The binder covers a surface formed by a strand, a neighbouring helical stretch and nearby loops of its target, an Lrp/AsnC family transcriptional regulator from Streptomyces. A 64-residue minibinder, it pairs its first strand with the target's strand and lays its first helix alongside. All structures and binding effects described here are inferred by computation, not observed.

Target sequence: MTDSVTLDPIDLEILRVLQNDSRTTNRDLATAVGVAPSTCLDRVARLRRTGVILGHELRLDPAKLGRGLEALLSVQVRPHRRELISPFVARIRALPETRALFHLTGPDDYLVHVAVTGTSDLQRLVIDEFTSRREVARVETRLIFQQWDCGPLLPPVPGA

Starting binder: SKSEELINKAKELGEALYEELKKNATEDFEDSVYARNKEENSIVEFKAEFKDGKASLTKKIHQL

Predicted structure:
């Protein structure tokens, strides 16, 4: 298995510009990184083909979509009910409230990021989908006080 | 304040979890709800627990 893809400085600048504005035209991108448009197009195509660029997505404000209450749920599954794990994972991934699901190392098995419409919705979600389920032994609900978007993802800088 | 709002929501969830455990629990279970109190630099925890056939709800303040 290949651990990484080799990226040169032009590739890195392409990634930086696209993470700031993924709708940048090829022409504007080529200008920003200092290459011919055909070179820029080929580079972007390679970054997609090699799997460095996975795709594009809209960034949405959950509060403006009516889901203004967010929480992280840490979930422990009962050891003798492990056969229920695949159905549990599939169910949680399919919930409209689920923003992300992580399988963890450590004392809890899963971390779930959820966005809900308000307190009653959170109560229903936690009770119906976690507390009442046979495979779940513990849930820790941490209400999100604040969250921030962070800067672009780039390879580490040597010596920095 | 934002802290007061979130703490009240955590309390309401903890109370609902307690009532659920009291009414329906048959196995040991633990639900904790955490909310930050920024003004007091603390974390408030509401813990609904079913243990040894009994449901309980407790509040704990974790000073940071």
């Amino acid at each position: 298995m290949t651990d990484s893809v080799t990226l040169d400085p032009i590739d890195l600048e392409i990634l930086r510009v696209l993470q700031n504005d993924s709708r940048t035209t090829n022409r504007d991108l080529a200008t920003a990184v200092g290459v011919a448009p055909s070179t820029c197009l080929d580079r972007v195509a390679r970054l997609r083909r090699t799997g460095v660029i996975l795709g594009h997505e809209l960034r949405l404000d959950p509060a403006k979509l009516g889901r203004g209450l967010e929480a992280l749920l840490s979930v422990q599954v009962r050891p003798h009910r492990r056969e229920l794990i695949s159905p549990f994972v599939a169910r949680i991934r399919a919930l409209p409230e689920t923003r992300a699901l992580f399988h963890l190392t450590g004392p809890d098995d899963y971390l779930v990021h959820v966005a809900v419409t308000g307190t009653s919705d959170l109560q229903r979600l936690v009770i119906d989908e976690f507390t009442s389920r046979r495979e779940v032994a513990r849930v820790e609900t941490r209400l999100i006080f604040q969250q921030w978007d962070c800067g672009p993802l780039l390879p580490p800088v040597p010596g920095a | 304040s934002k802290s007061e709002e979130l703490i009240n929501k955590a309390k309401e969830l903890g109370e609902a979890l307690y009532e659920e455990l009291k009414k329906n629990a048959t196995e040991d279970f633990e639900d904790s709800v955490y909310a930050r109190n920024k003004e007091e630099n603390s974390i408030v925890e509401f813990k609904a627990e079913f243990k040894d056939g009994k449901a309980s709800l407790t509040k704990k303040i974790h000073q940071l």

Every swap is in the binder, and all residues numbered above 64 belong to the target.

Q: What happens on changing arginine 36 to tyrosine in the binder's first strand?

A: The variant is predicted to bind far better and becomes the best design so far. Arg36 only grazes the target's Phe145, whereas Tyr36 rests against it, probably because an aromatic ring suits this nonpolar partner. Binder Leu17 also gains contact with Val126, and Asp31 settles against Thr131.

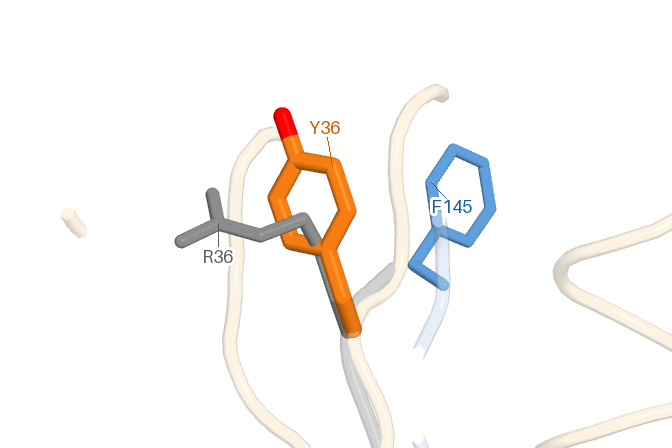
Arginine 36 to tyrosine beside Phe145, with the old side chain gray, the new one orange and target residues blue. Dashes in these pictures mark polar contacts in a single prediction; the text goes by what most predictions agree on, which may be fewer bonds.

Q: What about alanine 16 to arginine with leucine 17 to alanine, both in the helix?

A: The predicted effect is strongly negative, and the pair is dropped. Ala16 had touched the target's Gln123, while Leu17 covered Val126 and Ile127. The variant cannot be placed reliably, so lost hydrophobic cover and crowding by arginine are only possible explanations.

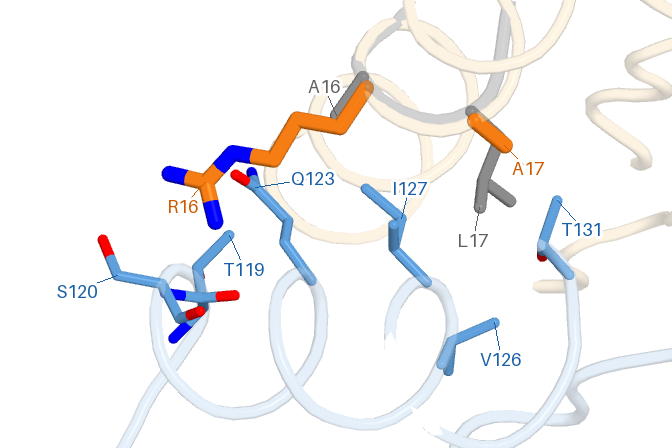
Alanine 16 to arginine and leucine 17 to alanine, overlaid on the earlier pose near target Gln123, Val126 and Ile127.

Q: How does leucine 13 to phenylalanine fare?

A: It is predicted to diminish binding greatly, so leucine stays. From the helix, Leu13 nestles among the target's Leu122, Gln123 and Thr141. No dependable arrangement emerges with phenylalanine, suggesting that the larger, rigid ring does not fit.

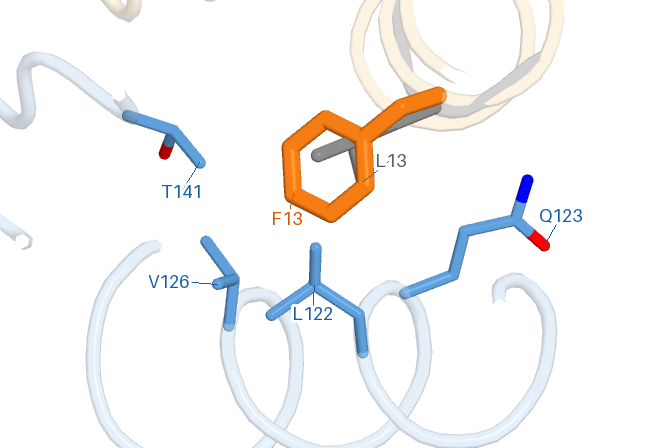
Leucine 13 to phenylalanine among target Leu122, Gln123, Val126 and Thr141.

Q: And alanine 10 to glutamate with valine 33 to asparagine?

A: This variant is predicted to bind far worse and is set aside. Helix residue Ala10 had skimmed the target's Leu143, and strand residue Val33 lay against Thr141. The new geometry is uncertain, but either polar replacement may be costly to bury.

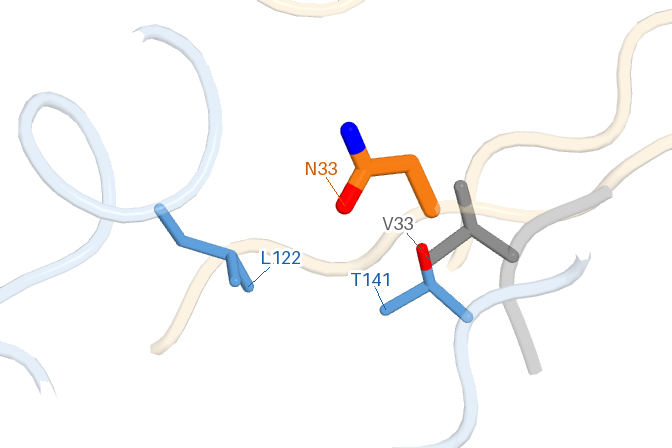
Valine 33 to asparagine near target Leu122 and Thr141.

Q: What follows from alanine 16 to glutamate, tyrosine 34 to leucine and tyrosine 36 to phenylalanine?

A: Together they are predicted to diminish binding sharply, and none is kept. Previously Ala16 met the target's Gln123, Tyr34 lay across Glu140 and Arg142, and Tyr36 met Phe145. Losing the ring at 34 or adding charge at 16 could matter, but there is no trustworthy model of the complex to consult.

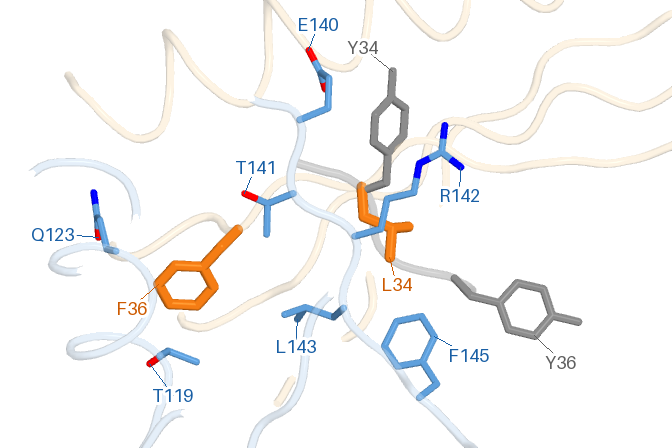
Tyrosine 34 to leucine and tyrosine 36 to phenylalanine near target Glu140, Arg142 and Phe145.

Q: What comes of alanine 10 to glutamate with aspartate 31 to asparagine?

A: The predicted effect is large and negative, so both are discarded. Strand residue Asp31 had hydrogen-bonded to the target's Thr131, and the variant's placement is unresolved. Glutamate near the nonpolar Leu143 is again a suspect, though it is not tested alone.

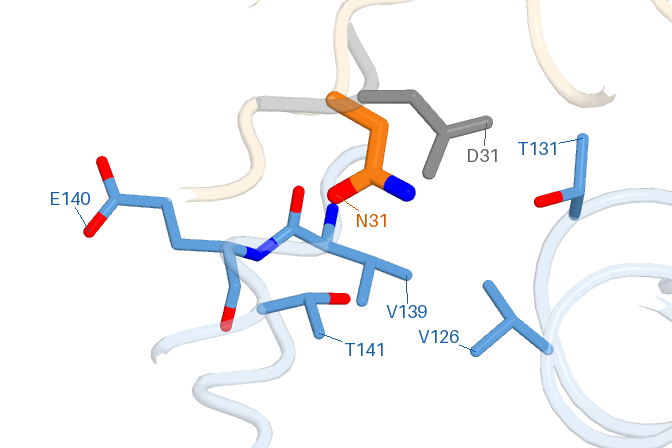
Aspartate 31 to asparagine, overlaid on the earlier pose near target Thr131 and Val139.

Q: How about alanine 16 to glycine?

A: The predicted effect is about neutral, and alanine remains. Ala16 sits against the target's Gln123, while Gly16 merely brushes Gln123 and Ile127. The methyl group apparently contributes little.

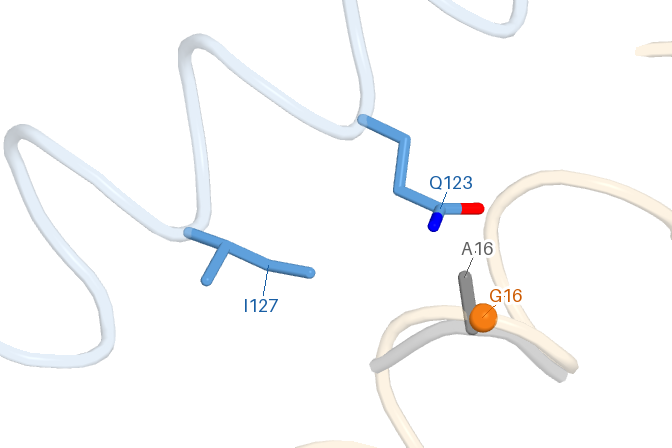
Alanine 16 to glycine beside target Gln123 and Ile127.

Q: What do lysine 2 to isoleucine and lysine 9 to tryptophan do in the helix?

A: They are predicted to diminish binding greatly and are not retained. Ile2 still touches the target's Phe145 but loses lysine's hydrogen bond to its backbone. Trp9 keeps contact with Leu69 and reaches Thr119, which binder Glu12 no longer meets. Contacts of Leu17 with Val126 and Phe29 with Arg138 also disappear. The missing bond or tryptophan's bulk could be responsible.

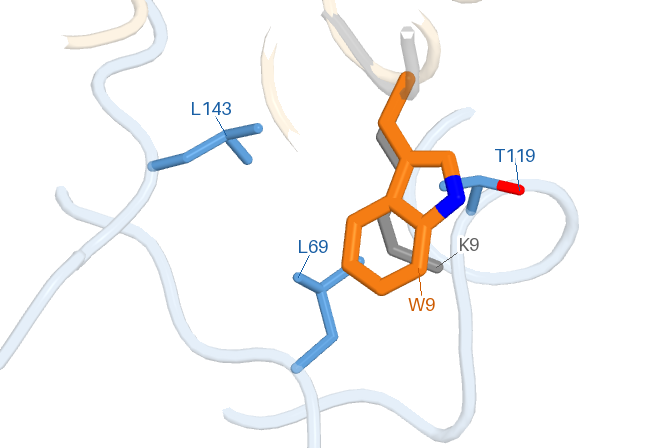
Lysine 9 to tryptophan near target Leu69, Thr119 and Leu143.

Q: What about glutamate 12 to aspartate with tyrosine 36 to arginine?

A: The variant is predicted to bind far worse and is dropped. It shortens the helix side chain that met the target's Thr119 and removes the ring on Phe145, leaving no reliable placement. Undoing the earlier tyrosine gain may explain much of the loss.

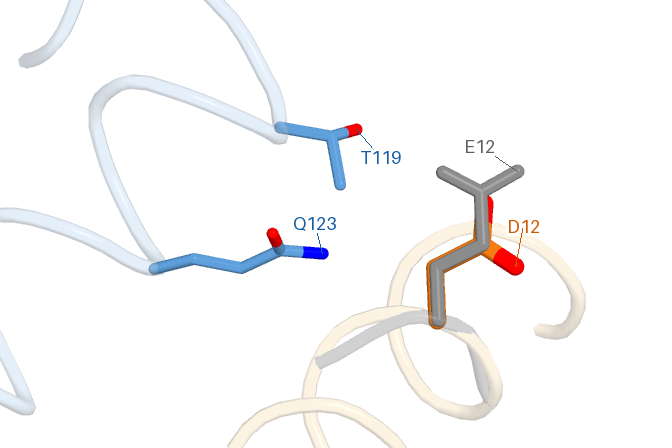
Glutamate 12 to aspartate near target Thr119 and Gln123.

Q: How does the helix respond to serine 3 to glycine, alanine 10 to serine and glutamate 12 to arginine?

A: The predicted effect is strongly negative, and none carries forward. Positions 3 and 10 still only skim the target's Phe145 and Leu143, while Arg12 loses most of glutamate's contact with Thr119. These small shifts hardly explain the loss, although glycine and serine may also weaken the helix.

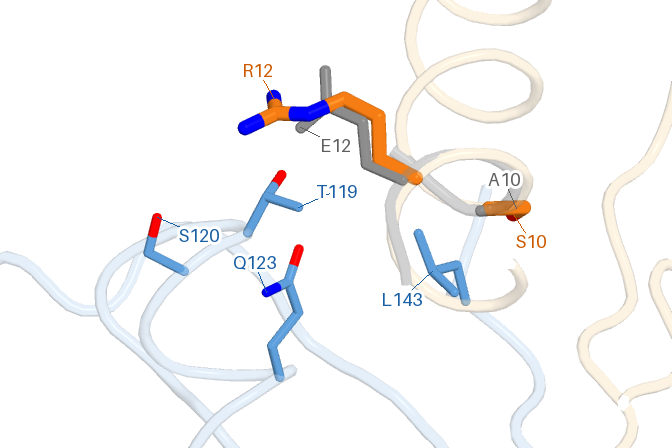
Glutamate 12 to arginine and alanine 10 to serine near target Thr119, Gln123 and Leu143.

Q: And phenylalanine 29 to isoleucine with tyrosine 34 to phenylalanine, both in the strand?

A: The pair is predicted to boost binding, giving a new best design so far. Ile29 keeps the target's Thr131, Val136 and Ala137 but releases Arg138 and Val139. Phe34 preserves tyrosine's contacts, including backbone hydrogen bonds to Thr141 and Leu143. Binder Leu17 shifts from Val126 and Ile127 to Thr131, Asp31 reaches Val139, and Glu30 approaches the like-charged Glu140. These mixed changes offer no clear explanation, and neither swap can be credited alone.

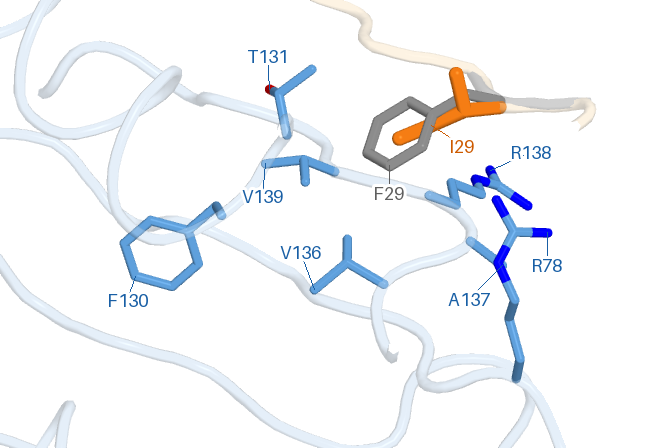
Phenylalanine 29 to isoleucine near target Thr131, Val136, Ala137 and Arg138.

Q: What does phenylalanine 34 to histidine do?

A: The variant is predicted to bind about as well, so Phe34 stays. His34 keeps the backbone pairing, lies on the target's Glu140 and Arg142, and adds a hydrogen bond to Glu140. Elsewhere, the new contacts of Leu17 and Asp31 vanish, as does Glu30's close approach. A flat ring may matter more here than polarity.

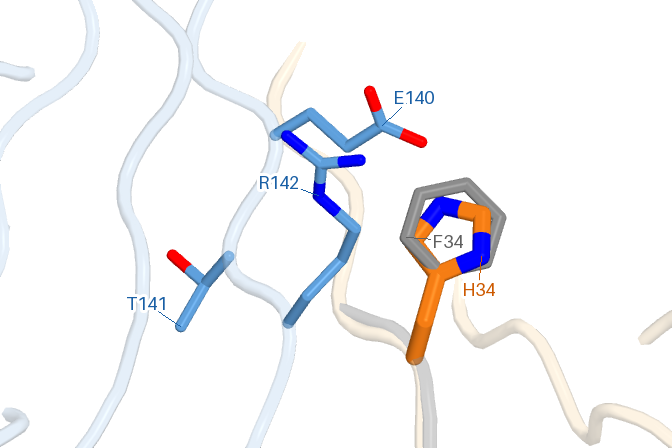
Phenylalanine 34 to histidine beside target Glu140, Thr141 and Arg142.

Q: What results from glutamate 12 to methionine, leucine 13 to alanine and leucine 17 to lysine?

A: These swaps are predicted to diminish binding severely and are discarded. Glu12 had met the target's Thr119, Leu13 sat among Leu122, Gln123, Val126 and Thr141, and Leu17 touched Thr131. The new contacts are uncertain, but removing both leucines plausibly strips the helix of its hydrophobic grip.

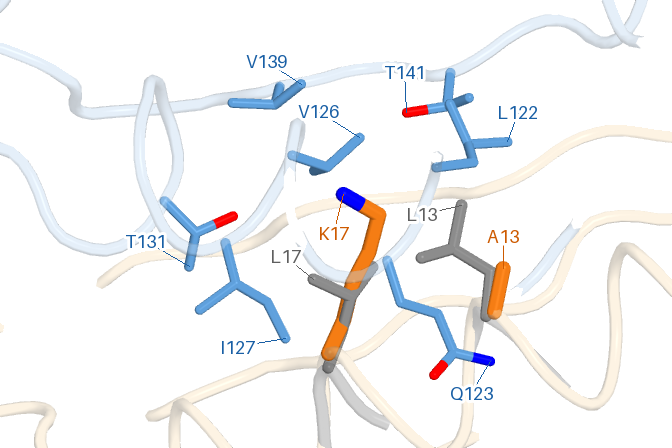
Leucine 13 to alanine and leucine 17 to lysine, overlaid on the earlier pose near target Leu122, Val126 and Thr131.

Q: How about lysine 9 to valine, glutamate 20 to tyrosine and aspartate 28 to asparagine?

A: The predicted effect is positive, and all three enter the best design so far. Val9 keeps the target's Leu69 and adds Leu143. Further along the helix, Tyr20 extends beyond Ile127 to Thr131 and Ser132, and Leu17 regains Ile127. Loop residue Asn28 preserves the backbone hydrogen bond to Arg78. Broader helix packing is a likely reason, though the swaps are not separated.

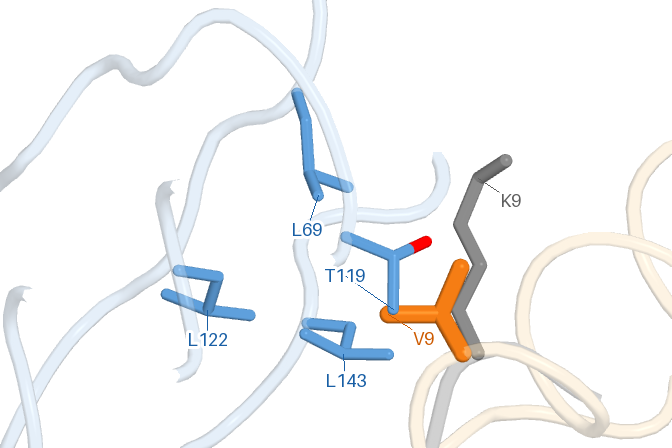
Lysine 9 to valine near target Leu69, Leu122 and Leu143.

Q: What follows from lysine 2 to isoleucine, alanine 16 to leucine and serine 32 to threonine?

A: This variant is predicted to bind worse and is not kept. Leu16 adds contact with the target's Ile127, and Thr32 maintains strand pairing with Val139 and Thr141. However, Val9 trades Leu69 for Thr119, and Ile2 again forfeits the hydrogen bond to Phe145, either of which may outweigh the added packing.

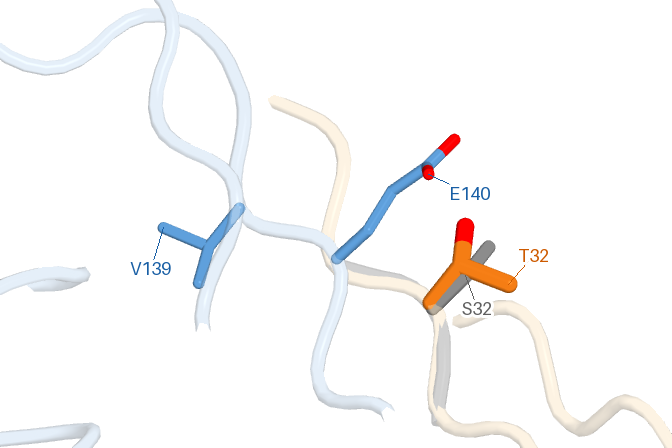
Serine 32 to threonine beside target Val139 and Glu140.

Q: What does valine 9 to isoleucine do?

A: Predicted binding is essentially unchanged, so valine stays. Both side chains touch the target's Leu69 and Leu143, and the extra carbon seems to add nothing.

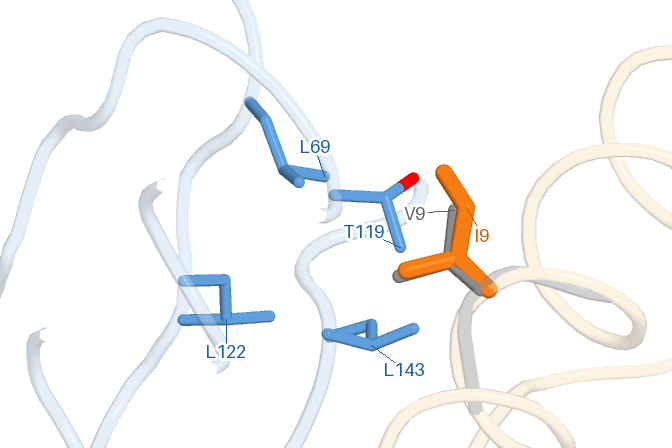
Valine 9 to isoleucine near target Leu69, Leu122 and Leu143.

The best design overall carries Val9, Tyr20, Asn28, Ile29, Phe34 and Tyr36. Its interface is modelled with confidence, and it is predicted to bind far better than the start.

Final binder: SKSEELINVAKELGEALYEYLKKNATENIEDSVFAYNKEENSIVEFKAEFKDGKASLTKKIHQL

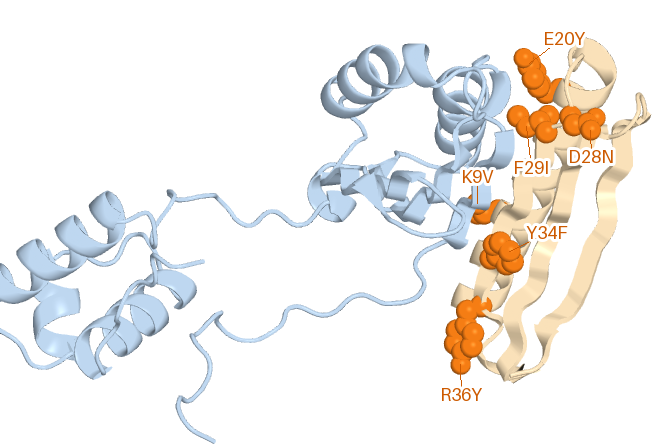
The whole final complex, with the target pale blue, the binder pale orange and side chains that differ from the start as orange spheres.

The predictions favor a binder strand whose backbone, at positions 30, 32 and 34, pairs with the target from Ala137 to Leu143, preceded by Glu27 forming salt bridges to Arg78 and Arg81. The clearest side-chain preferences are tyrosine at 36 against Phe145 and leucine, rather than phenylalanine, at 13. Position 34 accepts phenylalanine or histidine, 9 valine or isoleucine, and 16 alanine or glycine.

Combined swaps more tentatively support Ile29, Tyr20, nonpolar Leu17 and Val33, hydrogen-bonding Lys2 and Asp31, and Glu12 beside the target's Thr119. With the same caution, the predictions argue against polar residues at 10, charged ones at 16, tryptophan at 9 and removing the helix's central leucines.